# Designing a minibinder against a Poribacteria dioxygenase

A tryptophan, its broad ring met by several binder side chains, marks this site on a phytanoyl-CoA dioxygenase family protein from a Poribacteria bacterium. Every structure and binding outcome here is computed, not measured.

Target: MEFVELTEAQRQEFEENGYFIMRSVLDNEMIDRLLEAGDRLMASLNLNGGHYGHRRDGLVQEPAFAELVSQTKAIPLVIQLLGTNLHITNTALLYKHPQPHELPEQRGWHRDAGVHLDLGHKDCPRVGLKVAYCLTDCDVPNSGATLFIPKSHKSGVPLGIPEGEIDPIEPYDEPLLRAGDAYFFESRIYHTTGLNFTDKTAKIVIYGYHYAWLKPEGYLLYYNDKQQPDEDVLELVDDLGKQFLGGGGGAAAQWAAEHNLNLEQAPHSVTI

Starting binder: MKILYSGKYTPDVTEEVDLDELVEFMNTGEYEEYVKKYGDETLTDNVIIFKQGIDLFLKFKKENK

Folding the sequences together gives this model.
Amino acid sequence: MEFVELTEAQRQEFEENGYFIMRSVLDNEMIDRLLEAGDRLMASLNLNGGHYGHRRDGLVQEPAFAELVSQTKAIPLVIQLLGTNLHITNTALLYKHPQPHELPEQRGWHRDAGVHLDLGHKDCPRVGLKVAYCLTDCDVPNSGATLFIPKSHKSGVPLGIPEGEIDPIEPYDEPLLRAGDAYFFESRIYHTTGLNFTDKTAKIVIYGYHYAWLKPEGYLLYYNDKQQPDEDVLELVDDLGKQFLGGGGGAAAQWAAEHNLNLEQAPHSVTI
Amino acid sequence: MKILYSGKYTPDVTEEVDLDELVEFMNTGEYEEYVKKYGDETLTDNVIIFKQGIDLFLKFKKENK
């Protein structure tokens, strides 16, 4: 994997605001492949009249989605932000269909990490980040983009939403993105799904990279009583992908060493 | 960012734990060796894994002072 520099501006945005945007990560050929596979995976979902398709499983069995496990522009930045002791803990494909032009009774403002460590909100350490790829344009307000409360990854309190309101008093960001753009967000940032008042489905795929001592969600392990990825899945990916899927090796540490990066972390998946 | 914790190895003593230092330790080869030697590698619950991580971190600090 070629080196891609995490810029000082990107590092500062991530550390200070809890997220940043990287433009033009995926090319059109890759987007078309992901859309074709995504449409097949999502075709069987019954939304019962709902507007939100959400699928976690089956992604990495698709060659196009498996290729994103070690995406060549994003993964160098993930390693430079978190170090080398990483794997994937979850995946999600999101189809946000057009909805009535009405405000909901509540949004799903949340943070992904900390809740699972029984620490509450005050003392939640960073445990990872997510990379989200836009497969379609989300380039106007209320087009299904993700909303963020900037700096909230460092908040020591639950997000306060006034009674009868759907949003906090704090301003939120609605980053506007085009197909092929990506956003990186720290595990503790408060975020929610934006509304979709357009006539087109917004399509986004998300990969959660976390420290290797956090166990992944079971659907990534292709359960067969071994708690290991399927051999067919591992054949779809490179050595970095094998590490991120829990298959073994110190591929991220090797990559960092080859590029003269001094990332002071233990090798992932050391053979016993 | 610090918490107060009463660990497995010193249950009558409340200790201060720096969570950034803890997470840094848990990303090292020493942590993996401490899990093998003193911990339980078969744990699947992330809350229990993290609490074991705190216990092992406090043990490591004592043994290396």

That tryptophan is the target's Trp213. The 65-residue binder reaches it with helices 1 and 3, while its N-terminal loop rests near the target's Asp123. Each step mutates the parent, meaning the best design so far, and is compared with it. Mutated residues are always the binder's, and the partners they touch are the target's.

## Helix 1 and its surroundings

Step 1. Asn27 hydrogen-bonds to Asn85 and Trp213, Lys2 grazes Asp123, and Glu32 has no steady partner. What do Lys2→Ile, Asn27→Phe and Glu32→His do together?

Prediction: Binding is greatly reduced, and no reliable complex emerges. Phenylalanine cannot make asparagine's hydrogen bonds, a plausible cause, though any of the three mutations could contribute.

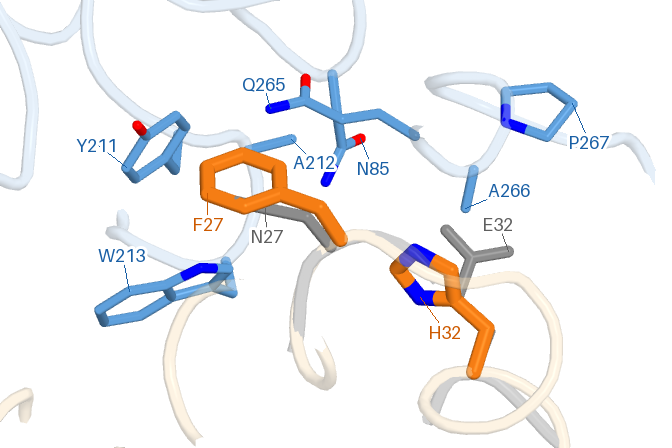
Asn27→Phe and Glu32→His overlaid on the parent's pose near the target's Asn85 and Trp213, with old side chains gray, new ones orange and target residues blue. Only one of the repeated predictions is pictured each time, with dashes for its possible hydrogen bonds; the description keeps to bonds found in a majority of the models.

Step 2. Glu24 lies close to the like-charged Glu264. How does Glu24→Arg fare?

Prediction: The mutation is predicted to strengthen binding, giving a new parent. Arg24 packs against His268, and the binder's Tyr31 reaches Trp213 while its Leu19 leaves Pro125. Relief of charge repulsion is a likely reason.

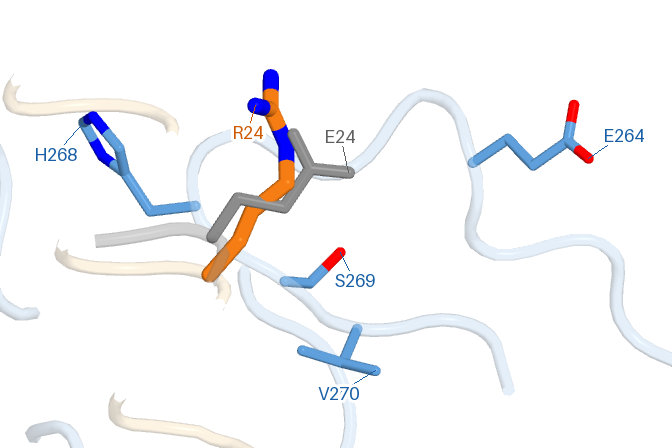
Glu24→Arg beside the target's Glu264 and His268.

Step 3. Arg24 now leans on His268. What follows from Arg24→Ala?

Prediction: Binding is essentially unchanged, so arginine stays. Alanine has no steady contact, which suggests that the earlier gain comes mostly from removing the acid.

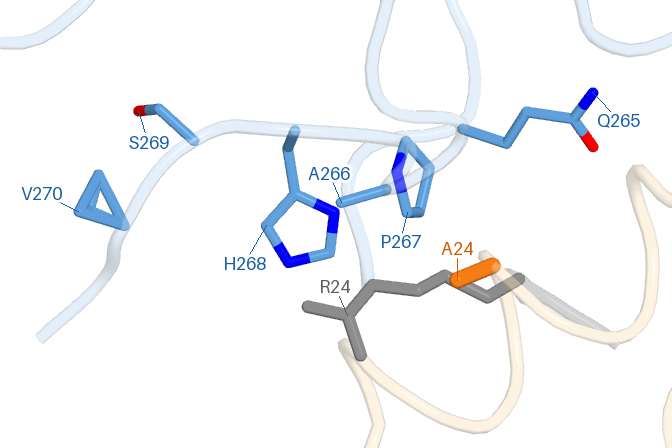
Arg24→Ala near the target's Pro267 and His268.

## The hydrophobic patch and its polar border

Step 4. Ile3 and Leu19 touch Asp123, while Phe50 sits against Leu117, Leu119 and Trp213. What about Ile3→Asn, Leu19→Val and Phe50→Gly?

Prediction: This is expected to be a far weaker binder, with no dependable placement on the target. Glycine removes a large hydrophobic surface and tends to loosen helices, but its share of the loss is not isolated.

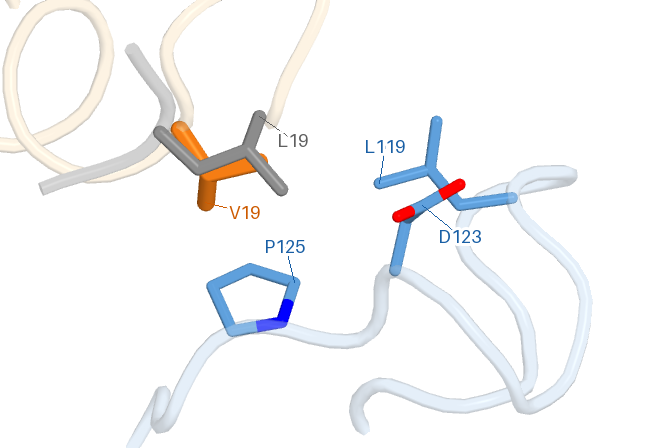
Leu19→Val overlaid on the parent's pose, near the target's Leu119, Asp123 and Pro125.

Step 5. Valine at position 47 touches Leu117 and Asp118. What does Val47→Ala change?

Prediction: Binding stays about level, and the parent is retained. Alanine keeps only the Leu117 contact, so packing against Asp118 seems to add little.

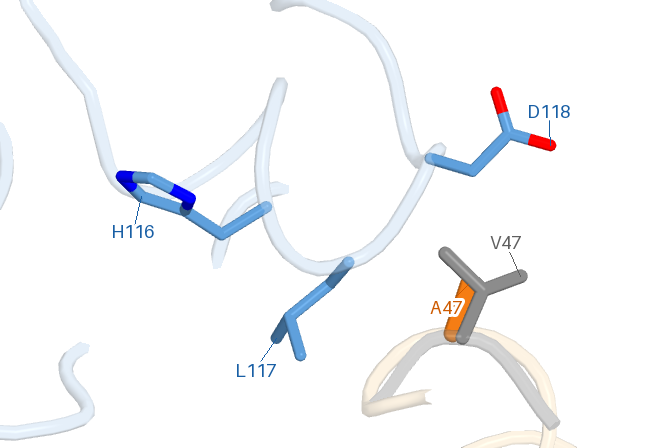
Val47→Ala beside the target's Leu117 and Asp118.

Step 6. Asn27 bonds to Asn85 and Trp213 and packs against Tyr211. How does Asn27→Gln, one methylene longer, compare?

Prediction: It is predicted to weaken binding sharply. Glutamine still bonds to Trp213 and touches Tyr211, but now bonds to the backbone of Asn85. Such similar contacts hardly explain the drop; the longer side chain may strain a tight fit.

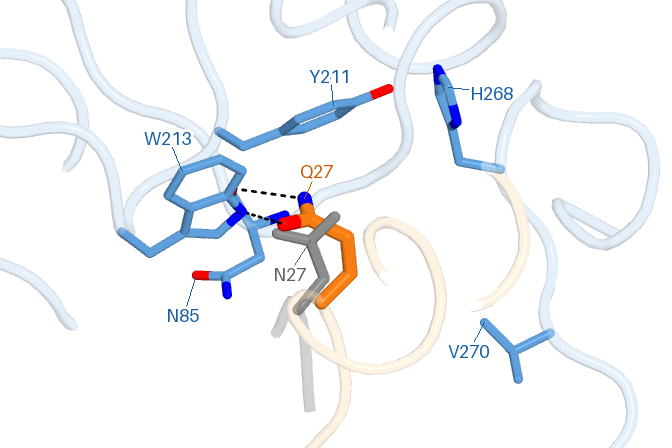
Asn27→Gln among the target's Asn85, Tyr211 and Trp213.

Step 7. Ile3 touches Asp123, Phe50 covers the two leucines and Trp213, and Lys51 brushes Asp118. What comes of Ile3→Phe, Phe50→Tyr and Lys51→Tyr?

Prediction: Binding is heavily reduced, and the binder finds no convincing position. A hydroxyl may sit poorly among leucines, or the added bulk may crowd the interface; the mutations cannot be judged separately.

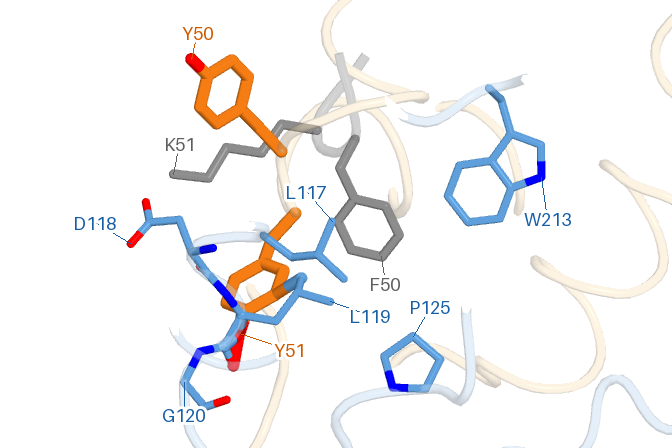
Phe50→Tyr and Lys51→Tyr near the target's Leu117, Asp118, Leu119 and Trp213.

Step 8. With the Phe50 ring against Leu117, Leu119 and Trp213, what does Phe50→Ser do alone?

Prediction: A much weaker binder is expected, with no trustworthy bound arrangement. Small, polar serine probably leaves the greasy patch uncovered. This time the loss belongs to position 50.

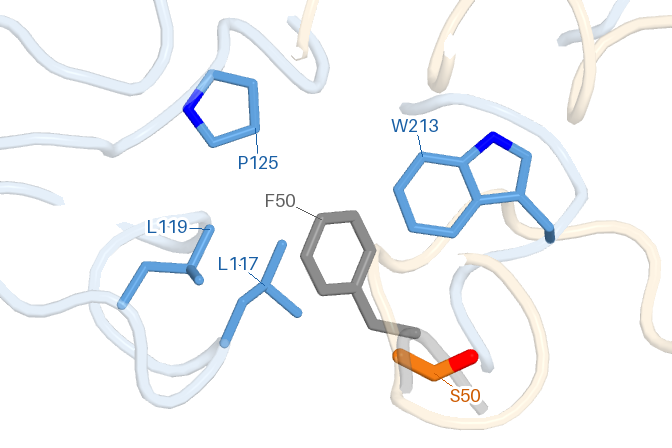
Phe50→Ser overlaid on the parent's pose, facing the target's Leu117, Leu119 and Trp213.

## Along helix 3

Step 9. Ile48 has no steady contact with the target. What is the effect of Ile48→Glu?

Prediction: Binding is improved, and this variant becomes the parent. Glu48 has no partner either. Elsewhere in the binder, Leu19 regains Pro125, Arg24 bonds to the backbone of Pro267, and Tyr31 leaves Trp213. The effect looks indirect, perhaps because glutamate suits an exposed helical position.

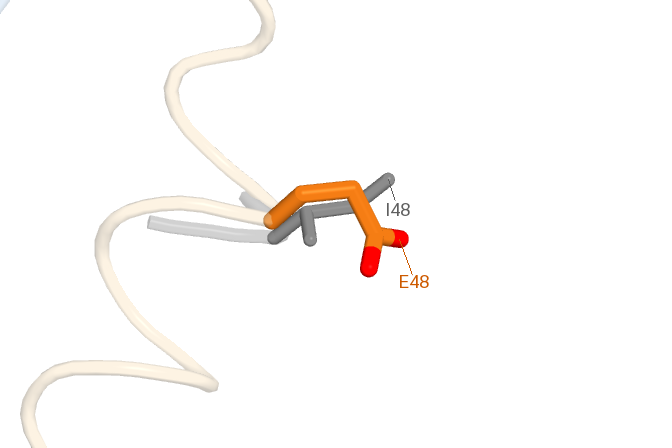
Ile48→Glu, with no target residue close enough to draw.

Step 10. Ile3 touches Asp123, Arg24 engages Pro267 and His268, and Phe50 covers the hydrophobic patch. How do Ile3→Val, Arg24→Lys and Phe50→Met perform?

Prediction: Together they are predicted to weaken binding. Val3 and Met50 keep the old partners, but Lys24 holds none. The binder's Met1 also loses Cys124 and Pro125, and its Asp20 loses a hydrogen bond to His268. Several small losses may add up.

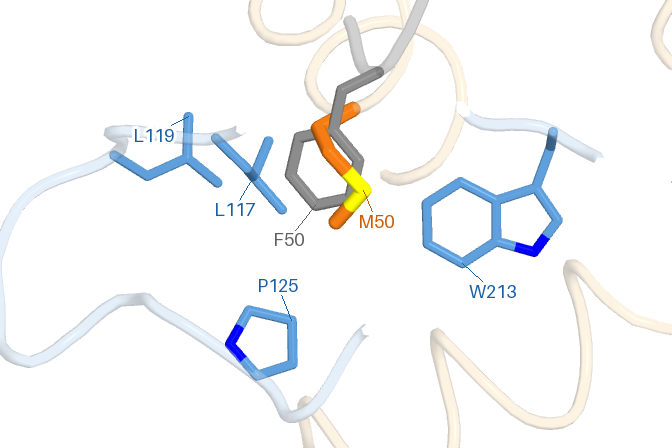
Phe50→Met against the target's Leu117, Leu119 and Trp213.

Step 11. Ile54 makes no lasting contact with the target. What happens with Ile54→Ala?

Prediction: Binding is drastically reduced, with no credible complex. Target contacts do not explain this; in this parent, isoleucine may support the binder's own packing.

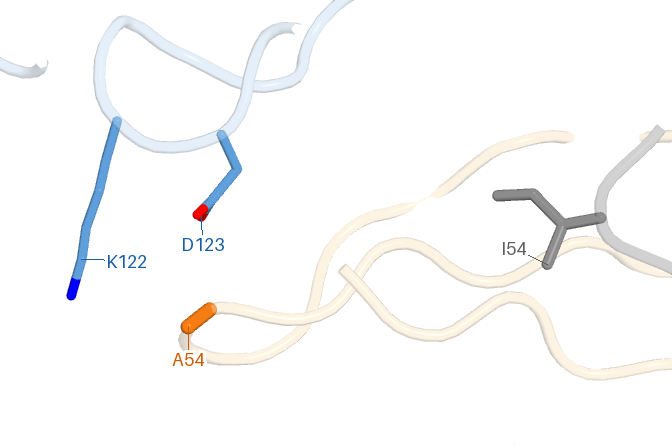
Ile54→Ala overlaid on the parent's pose, near the target's Lys122 and Asp123.

Step 12. Asn46 packs against Leu214 and Lys215 and bonds to the latter's backbone. Ile49 also touches Lys215, and Thr44 skims it. What do Thr44→Leu, Asn46→Met and Ile49→Tyr bring?

Prediction: The trio is expected to make a far weaker binder. Leu44 still only skims Lys215, Met46 meets His116 and Leu214, and Tyr49 adds Trp213. The binder's Glu41 gains a backbone hydrogen bond to Lys215, but the bonds from positions 46 and 24 vanish. The new contacts may not repay those losses, though no single mutation can be blamed.

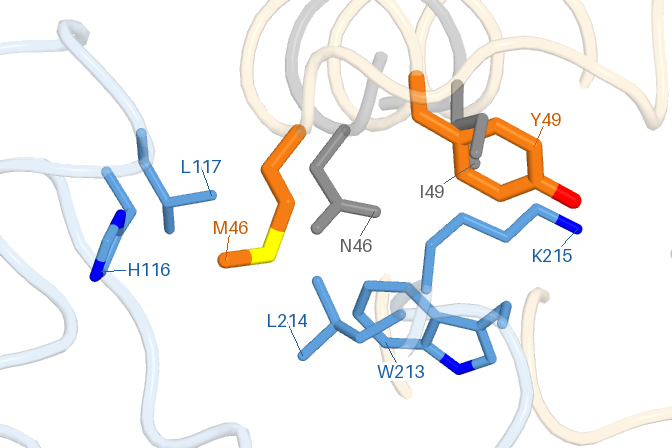
Asn46→Met and Ile49→Tyr near the target's His116, Trp213, Leu214 and Lys215.

## Around Pro125 and behind the interface

Step 13. Leu19 rests on Asp123 and Pro125. Where does Leu19→Ala lead?

Prediction: Binding is reduced. Alanine scarcely reaches either residue, suggesting that leucine's length helps close this edge of the interface.

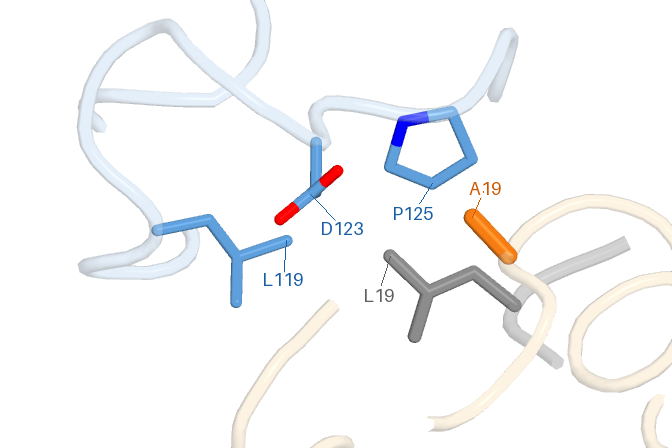
Leu19→Ala beside the target's Asp123 and Pro125.

Step 14. Ser6, in a loop, has no steady partner. What does Ser6→Val do?

Prediction: Binding is about the same, so serine stays. Valine finds no partner either, which probably explains the indifference.

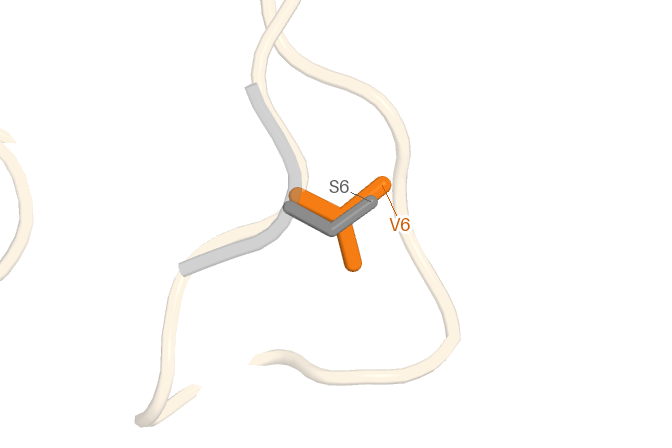
Ser6→Val, with no target residue within drawing range.

Step 15. Val23 nestles among Pro125, Tyr211, Trp213 and His268. How does Val23→Ile compare?

Prediction: Binding shows no clear change, and valine is kept. Isoleucine touches the same residues, and the binder's Tyr31 returns to Trp213. The pocket seems to accept either branched side chain.

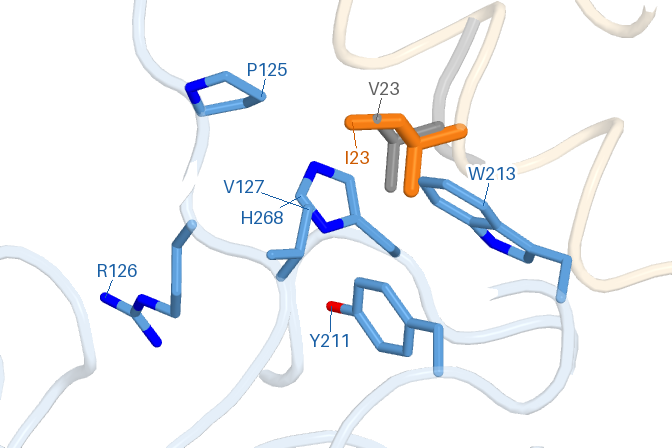
Val23→Ile among the target's Pro125, Tyr211, Trp213 and His268.

Step 16. Val13, Ile54 and Phe60 all lack steady target contacts. What results from Val13→Pro, Ile54→Ala and Phe60→Tyr?

Prediction: The combination is predicted to strengthen binding and becomes the parent. None of the new residues holds a target contact, but the binder's Tyr31 packs against Trp213 and its Asn46 gains a bond to the backbone of His116. Since Ile54→Ala alone is so damaging in step 11, one or both companions apparently compensate, perhaps by adjusting the fold.

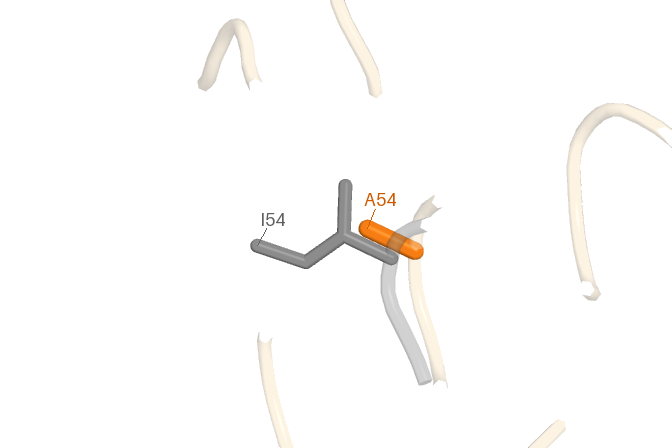
Ile54→Ala, with no target residue near enough to show.

## What the target wants

The best design carries Val13→Pro, Glu24→Arg, Ile48→Glu, Ile54→Ala and Phe60→Tyr. It is expected to be a far stronger binder than the start, and its interface is modelled with confidence.

Final binder: MKILYSGKYTPDPTEEVDLDELVRFMNTGEYEEYVKKYGDETLTDNVEIFKQGADLFLKYKKENK

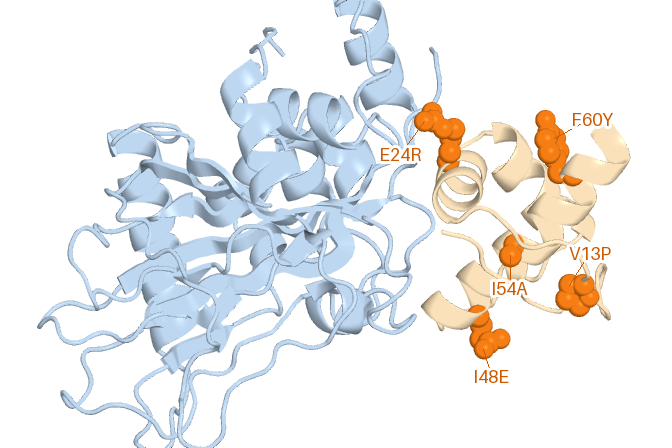
The whole final complex, with the target pale blue, the binder pale orange and side chains that differ from the start as orange spheres.

The predictions favor hydrophobic cover around the target's Trp213. On the binder, that means phenylalanine at 50 against Leu117 and Leu119, valine or isoleucine at 23, and leucine's reach at 19, with Met26 and Tyr31 also touching the tryptophan.

Around this core they favor short polar side chains. Asparagine at 27 bonds to Asn85 and Trp213, and asparagine at 46 bonds to the backbones of His116 and Lys215, although 46 is never tested alone. Position 24 does better without an acid near Glu264, and position 48 prefers glutamate to isoleucine.

The changes to avoid are a small polar residue at 50, a longer amide at 27, alanine at 19, and alanine at 54 without its accompanying mutations. Even positions that do not touch the target can shift predicted binding greatly.